How does a nanobody grip a surface where oily side chains sit among charged ones? This site on the plasmid stabilization protein from Verrucomicrobiota spans helices and strands, and any polar group buried there needs a partner to replace the water it loses.

Target: MKPHGFHREALEEYARAAEDYAKISPELGGRFYDEIERLIGDVCRAPVLYRRICGPVRRHFSTVFPFAILYEDRPDHVRIVAVMPMHRDPDYWSRRTA

Starting nanobody: EVQLLESGGGEVQPGGSLRLSCAASGFKLMLYGMSWYRQAPGKQREWVSTINLFGITNYAESVKGRFTISRDNAKNTLYLQMSSLRAEDTAVYYCATESTGIRIDGIDPSDYWGQGTLVTVKP

A model of the two together, with the target as the first chain:
Amino acid sequence: MKPHGFHREALEEYARAAEDYAKISPELGGRFYDEIERLIGDVCRAPVLYRRICGPVRRHFSTVFPFAILYEDRPDHVRIVAVMPMHRDPDYWSRRTA
Amino acid sequence: EVQLLESGGGEVQPGGSLRLSCAASGFKLMLYGMSWYRQAPGKQREWVSTINLFGITNYAESVKGRFTISRDNAKNTLYLQMSSLRAEDTAVYYCATESTGIRIDGIDPSDYWGQGTLVTVKP
């Protein structure tokens, strides 16, 4: 299983979203965290399974929450570039690649 | 410049309450696990409480039910609400970052510590 890391802004998105769900209920915050960790596990097990959407960036959707993770398959790790809510502009993360 | 600055310490009677603050500058506090530690004179520093970057809190057994850790990400500030204070809570209280084990691009994994604020609970 390939290791992973986060762009700073991706981790900020993740933490803020988890906290926002937890304000509704702690159980909901926990379920969001578990789902995002599941998506990360999926892409770390099979980094090239999901198709590229823009340059090196690939996307994996949740079927449970209105979120996707965007990532790059780098030589030494999977780099999470966004924990993206589905209502955002689809290219707001574009400066996070390089 | 990275800085953690504690405030809110002082003298209080047993059973009293205090709220400690820890203002962070030079970095985003929400990207780190944050902890409170305390050190009584002549004793080793002991862990009091932690809040992780997802808002999950943990407490030392000696303070459970009496102390509440929280943070305000907009103000970049960590808090410790202390109630039902006892003489054994007398110590210098420090805030610090905790290693999360999470790899973040461009983040220095260095530990940051404040200078401490003194809490005295009168006998």

All structures and effects on binding are computed from a model's assessment of the interface, not measured. Numbering is sequential along each chain, with no antibody scheme. Replacements are made in the template, the best binder so far.

Q: Binder Leu53 in CDR2 touches target Leu11. Arg103 in CDR3 meets target Gly5 and His77, pairs backbones with Phe6 and salt-bridges Asp76. What do Leu53→Ile and Arg103→Thr do?

A: Predicted affinity decreases. The variant cannot be placed reliably, so contacts offer no explanation.

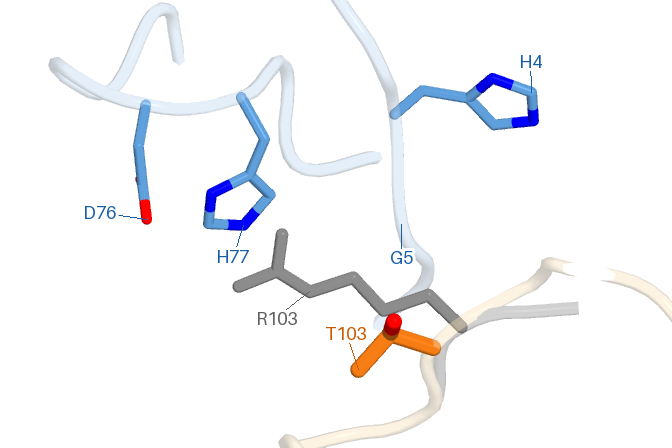
Arg103→Thr near target His4, Gly5, Asp76 and His77, with the old side chain gray, the new one orange and target residues blue. The close-ups each come from a single predicted structure, whose polar contacts are dashed; a bond that most other predictions lack is treated as absent in the text.

Q: Binder Phe54 in CDR2 rests against target Tyr14, Ala15 and Tyr33. What about Phe54→Ile, with Arg103→Trp beside the target strand?

A: Computed binding goes down, and the pose is uncertain. Losing either the phenyl ring or the arginine's salt bridge could be responsible.

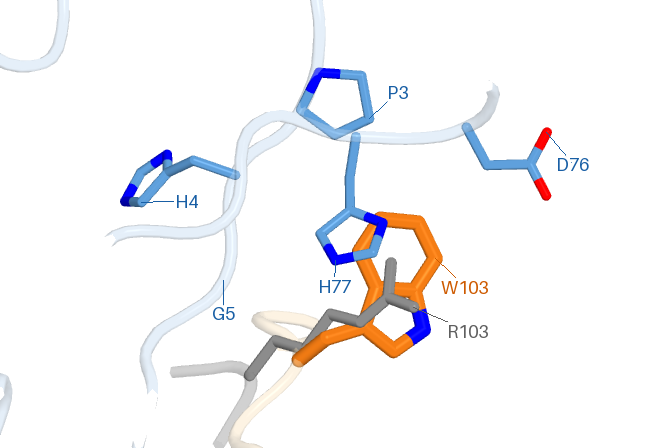
Arg103→Trp near target Gly5, Asp76 and His77.

Q: Binder Gly55 in CDR2 has no lasting contact, while Ile104 in CDR3 touches target Arg8 and Leu11. How do Gly55→Trp and Ile104→Val fare?

A: The variant is superior by the score and becomes the template. Trp55 reaches target Glu19, Ala22 and Lys23, and Val104 keeps the isoleucine's partners. Binder Phe54 adds target Leu11 and Ala18, though Asp105 loses its packing against target Arg79. Covering more helix plausibly helps, but neither replacement is tested alone.

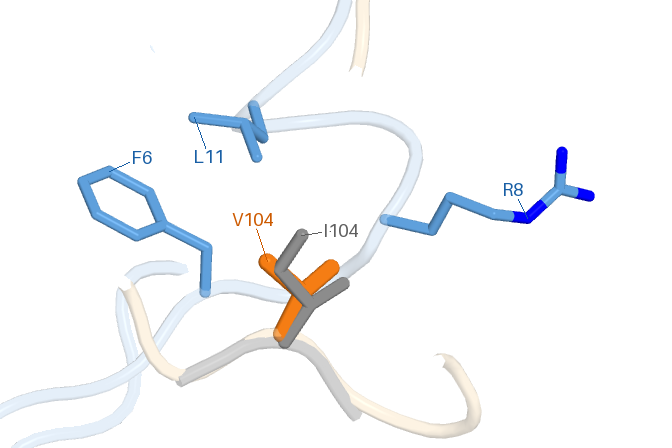
Ile104→Val beside target Phe6, Arg8 and Leu11.

Q: Binder Leu31 in CDR1 lies against target Arg8, Leu11 and Glu12. What follows from Leu31→Ala?

A: Predicted affinity decreases sharply, with no dependable pose. A methyl group is probably too small to cover the target leucine and the carbon stems of its charged neighbours.

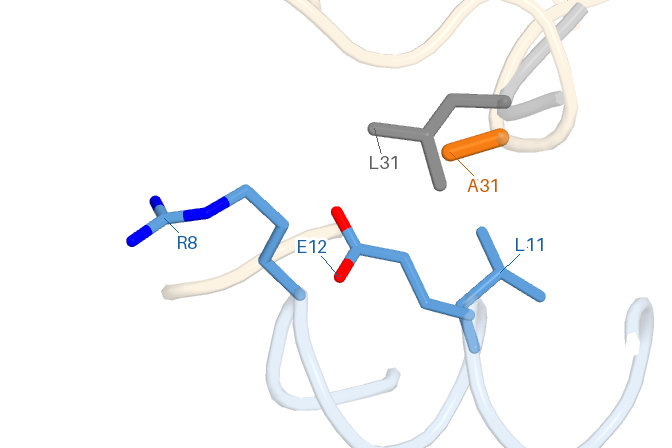
Leu31→Ala beside target Arg8, Leu11 and Glu12.

Q: Binder Arg103 and Asp105 both pair backbones with target Phe6, and salt-bridge target Asp76 and Arg79 respectively. What happens with Arg103→Leu and Asp105→Tyr?

A: This variant is inferior by the score. The backbone bonds persist, and Tyr105 lies against target Gly5, Phe6, His77 and Arg79, hydrogen-bonding to His77. Both salt bridges disappear, however, and the added packing apparently fails to compensate.

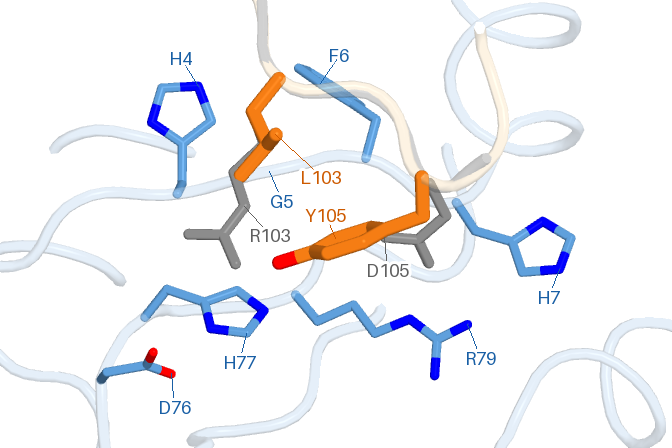
Asp105→Tyr and Arg103→Leu near target Phe6, Asp76, His77 and Arg79.

Q: Binder Phe54 sits among target Leu11, Tyr14, Ala15, Ala18 and Tyr33, and Trp55 covers target Glu19, Ala22 and Lys23. What of Phe54→His with Trp55→Met?

A: Computed binding goes down steeply, and no reliable pose emerges. Histidine may be too polar for this patch, and methionine lacks tryptophan's broad face.

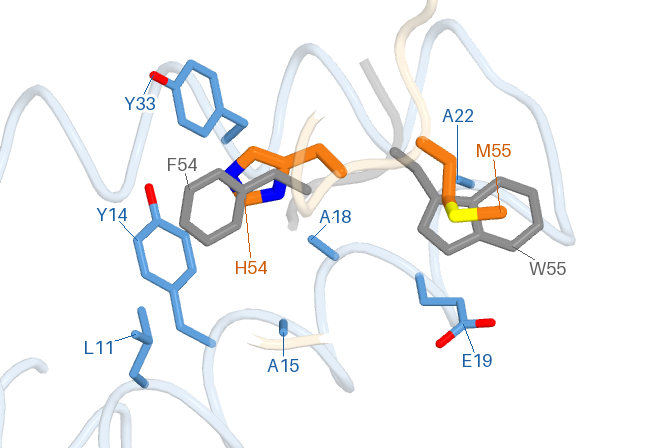
Phe54→His and Trp55→Met near target Tyr14, Ala15, Glu19, Ala22 and Tyr33.

Q: Binder Asp105 touches target His7 besides bonding to Phe6 and Arg79. What does Asp105→Glu change?

A: Predicted affinity increases, and Glu105 joins the template. It keeps the backbone bond and salt bridge while adding packing against target Phe6 and Arg79. Binder Val104 also reaches that phenylalanine. The extra methylene probably allows a snugger fit without sacrificing the charge pair.

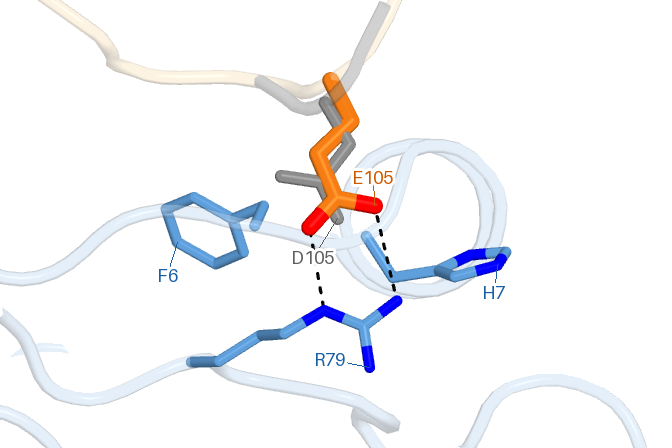
Asp105→Glu beside target Phe6, His7 and Arg79.

Q: Binder Leu31 meets target Arg8, Leu11 and Glu12, while Ile102 in CDR3 meets target Phe6 and Leu11. How do Leu31→Asn and Ile102→Val compare?

A: They are inferior by the score. Asn31 only grazes the helix, Val102 loses target Leu11, and binder Val104 and Glu105 each shed some packing. Reduced nonpolar coverage is a likely cause.

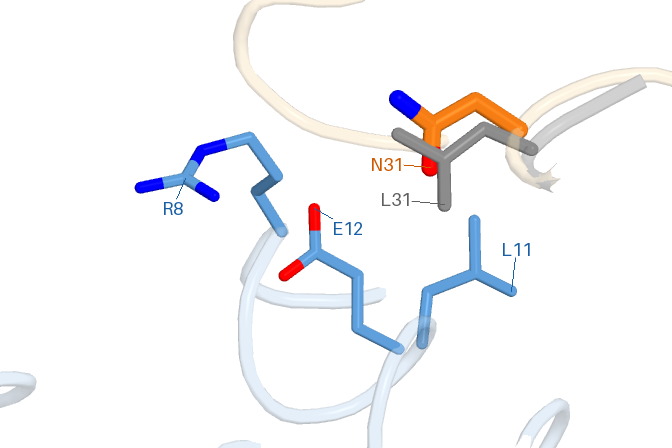
Leu31→Asn near target Arg8, Leu11 and Glu12.

Q: What does Leu31→Lys do alone, where the leucine touches those same helix residues?

A: Computed binding goes down. Lys31 puts a positive charge near target Arg8, and binder Lys28 and Met30 lose their contacts with target Glu12. Repulsion may contribute, but the alanine and asparagine variants suggest that missing leucine's packing is the shared problem.

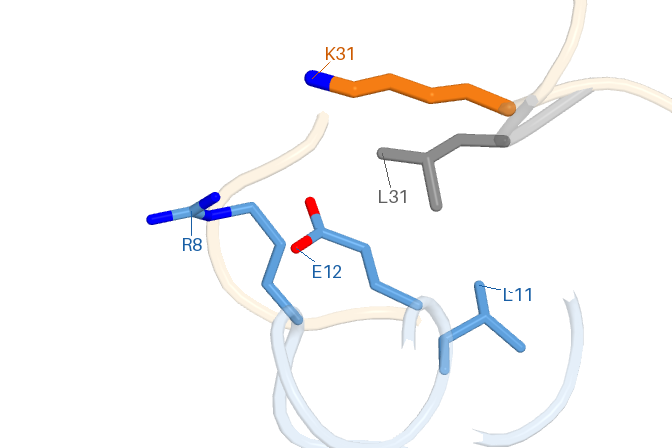
Leu31→Lys near target Arg8, Leu11 and Glu12.

Q: Binder Lys28 in CDR1 salt-bridges target Glu12 and lies near Arg8, while binder Leu53 touches target Leu11. What comes of Lys28→Thr with Leu53→Ser?

A: Computed binding goes up, and both enter the template. Thr28 hydrogen-bonds to target Arg8, and Ser53 just brushes target Ala15. Relief of charge repulsion may outweigh the lost salt bridge and other lost contacts, although the serine could also contribute.

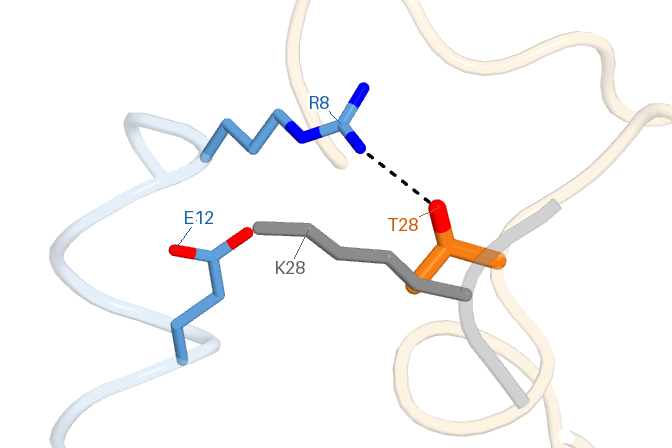
Lys28→Thr beside target Arg8 and Glu12.

Q: Binder Leu31 now touches target Arg8 and Leu11, and Glu105 engages target Phe6, His7 and Arg79. What about Leu31→Glu with Glu105→Arg?

A: The variant is far inferior by the score, and its placement is uncertain. Both replacements plausibly hurt: one brings charge to a nonpolar contact, and the other sets an arginine against target Arg79.

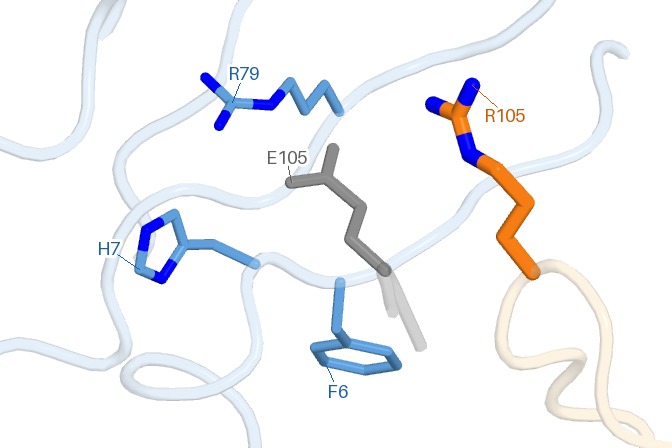
Glu105→Arg near target Phe6, His7 and Arg79, with the variant laid onto the earlier design's pose.

Q: Binder Ile56 in CDR2 touches target Tyr33, and Ile102 touches target Phe6. What is the effect of Ile56→Leu and Ile102→Val?

A: Predicted affinity decreases greatly. Both keep their partners, and binder Asn73 even gains a hydrogen bond to target Glu19, so the contacts do not explain the drop.

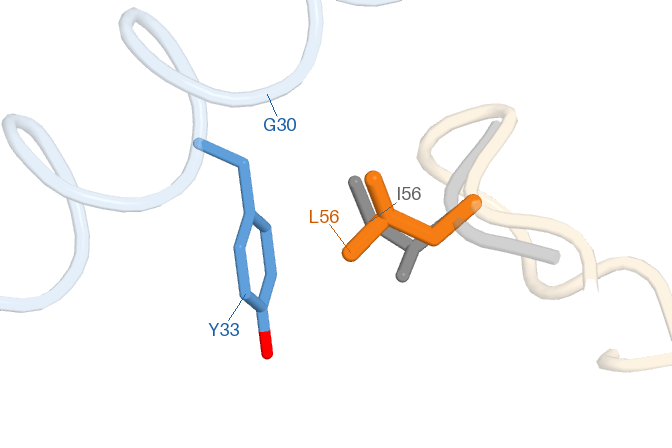
Ile56→Leu beside target Gly30 and Tyr33.

Q: Binder Phe54 contacts target Leu11, Tyr14, Ala15 and Tyr33, while Glu105 salt-bridges target Arg79. How do Phe54→Leu and Glu105→Asp fare?

A: Computed binding goes far down, with no trustworthy pose. Earlier templates dock with Asp105, which suggests that losing the aromatic ring adds to the cost of the shorter acid.

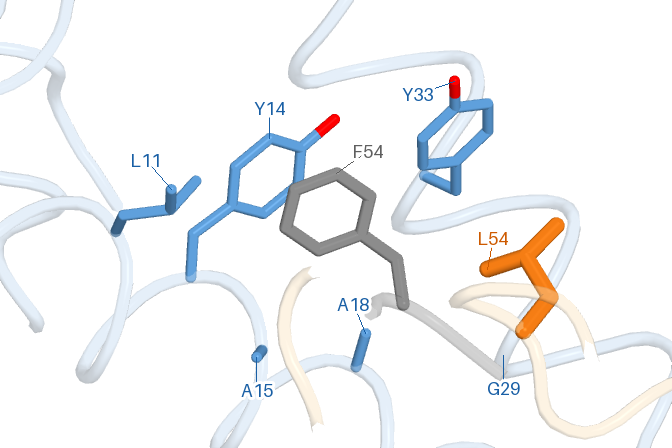
Phe54→Leu among target Leu11, Tyr14, Ala15 and Tyr33.

Q: Binder Arg103 now touches target Gly5 and hydrogen-bonds to His77 and the Phe6 backbone. Binder Ile107 in CDR3 skims target Arg8. What do Arg103→Val and Ile107→Val bring?

A: Predicted affinity increases, making this the template. Val103 retains only the backbone bond, Val107 has no persistent contact, and binder Leu31 regains target Glu12. Valine favors extended backbones and may steady the strand pairing, though the replacements are not separated.

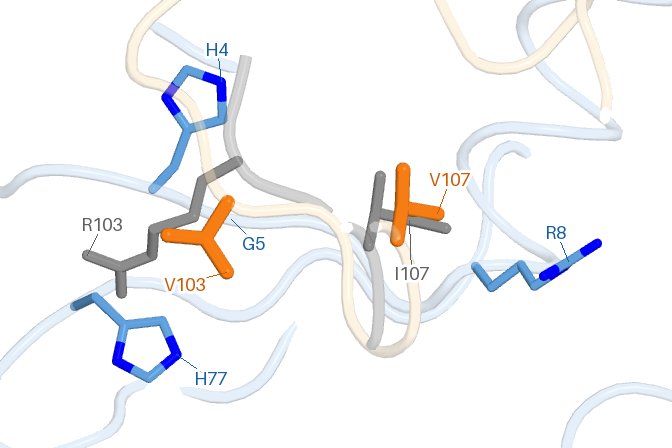
Arg103→Val and Ile107→Val near target His4, Gly5, Arg8 and His77.

Q: Binder Trp55 lies over target Glu19 and Ala22, with Ile56 against target Tyr33. What happens with Trp55→Ser and Ile56→Asn?

A: By the score, the result is much inferior. The model finds no convincing pose, perhaps because small polar side chains cannot replace the surface that CDR2 lays against the helices.

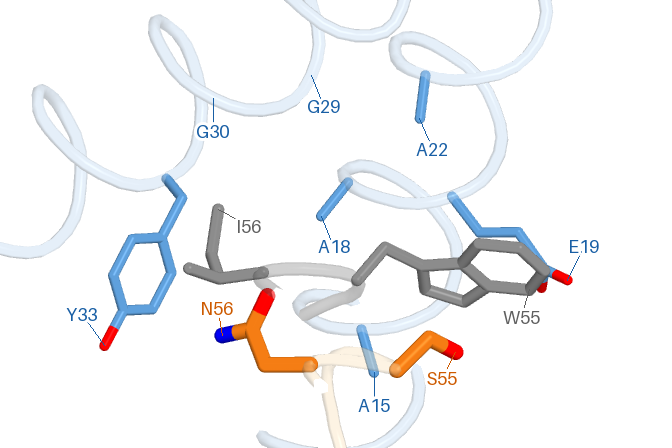
Trp55→Ser and Ile56→Asn near target Glu19, Ala22 and Tyr33.

Q: Binder Phe54 occupies the patch around target Tyr14 and Tyr33, and Ile102 meets target His4 and Phe6. What of Phe54→Ile with Ile102→Val?

A: Predicted affinity decreases markedly, leaving the pose unresolved. A branched side chain may imitate a flat ring poorly, but shortening binder residue 102 could share the blame.

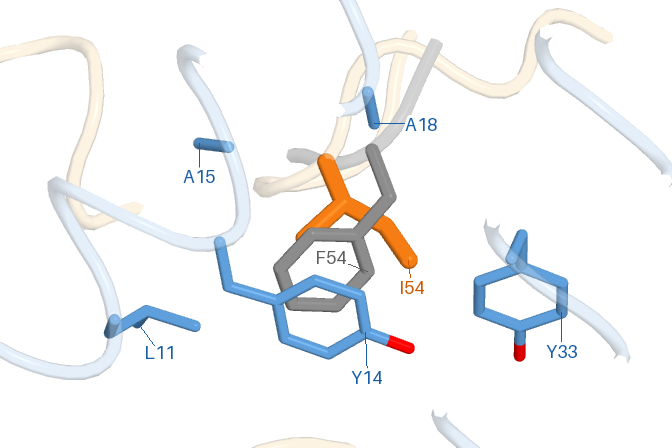
Phe54→Ile among target Leu11, Tyr14, Ala15, Ala18 and Tyr33.

Q: Binder Gly33 in CDR1 makes no sustained target contact. What does Gly33→Ala do?

A: Computed binding is essentially unchanged, and the template keeps glycine. Alanine also stays clear of the target, which probably explains the indifference.

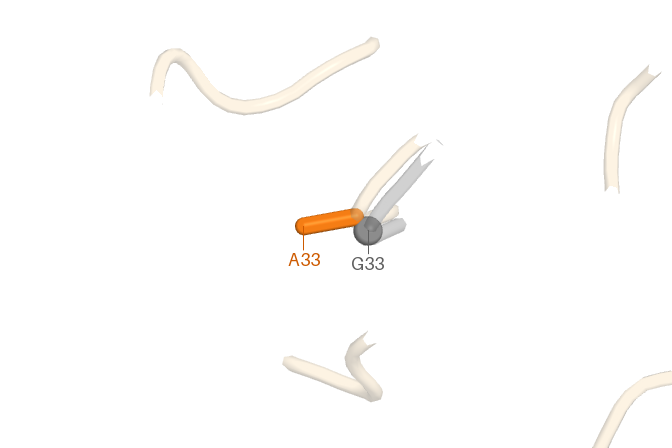
Gly33→Ala, with no target residue close enough to draw.

Q: Binder Ser53 lightly touches target Ala15, and Trp55 covers target Glu19 and Ala22. What if Ser53→Leu and Trp55→Gly restore the starting residues?

A: Computed binding goes down heavily. Leu53 regains target Leu11, and binder Arg71 salt-bridges target Glu19, but Gly55 holds nothing. Binder Phe54 also loses target Leu11, and Ile56 loses target Tyr33. The tryptophan may help seat the whole loop, although the leucine could also disturb it.

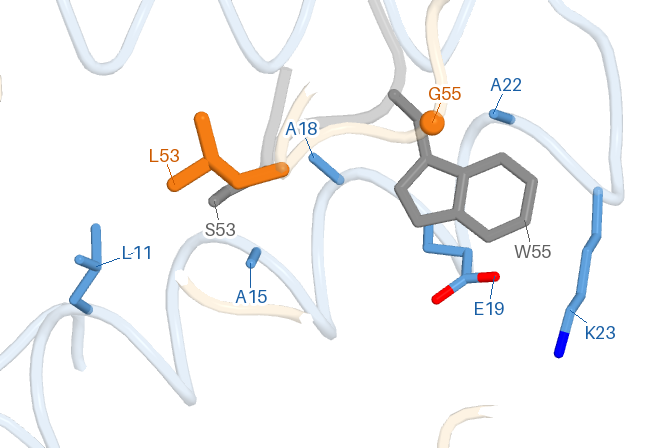
Trp55→Gly and Ser53→Leu near target Leu11, Ala15, Glu19 and Ala22.

Q: With binder Ser53 near target Ala15 and Ile56 against target Tyr33, how do Ser53→Phe and Ile56→Met compare?

A: The pair is far inferior by the score. Phe53 reaches target Leu11, but Met56 lets go of target Tyr33, and binder Met30 and Glu105 lose packing against target Arg16 and Phe6 respectively. Bulk at 53 may shift the binder, or isoleucine's shape at 56 may matter.

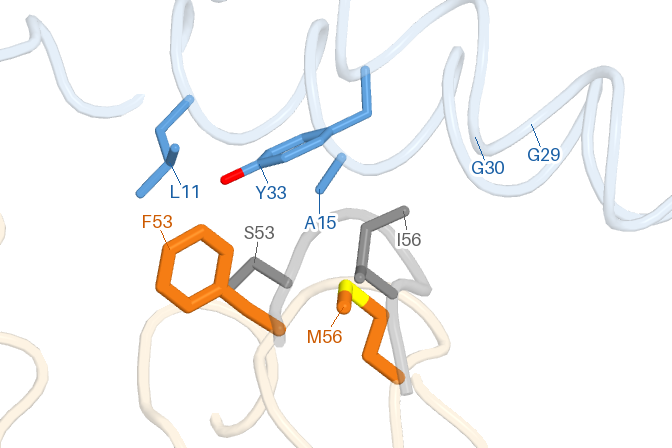
Ser53→Phe and Ile56→Met near target Leu11, Ala15 and Tyr33.

The best design carries Lys28→Thr, Leu53→Ser, Gly55→Trp, Arg103→Val, Ile104→Val, Asp105→Glu and Ile107→Val. It is far superior to the start by the score, and its interface is predicted with confidence.

Final nanobody: EVQLLESGGGEVQPGGSLRLSCAASGFTLMLYGMSWYRQAPGKQREWVSTINSFWITNYAESVKGRFTISRDNAKNTLYLQMSSLRAEDTAVYYCATESTGIVVEGVDPSDYWGQGTLVTVKP

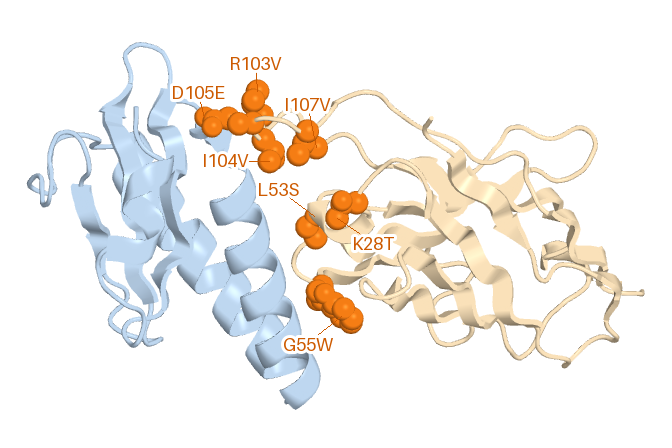
The final complex, with the target pale blue, the binder pale orange and side chains that differ from the start as orange spheres.

Along the target's helices, the predictions favor well-fitted nonpolar side chains: binder Leu31 against target Arg8, Leu11 and Glu12, aromatic Phe54 among target Leu11, Tyr14, Ala15 and Tyr33, broad Trp55 over target Glu19 and Ala22, and Ile56 on target Tyr33. Binder Met30 adds helix contact but is never varied. Along the strand, they favor backbone pairing from binder Val103 and Glu105 to target Phe6, packing from binder Ile102 and Val104, and a glutamate at 105 to meet target Arg79. Small neutral residues suit binder positions 28 and 53.

The evidence is cleanest for binder Leu31 and Glu105, since the other preferences rest on paired replacements. The predictions argue against a small, polar or charged residue at 31, giving up the aromatics at 54 and 55, swapping the isoleucines at 56 and 102, or removing the negative charge at 105.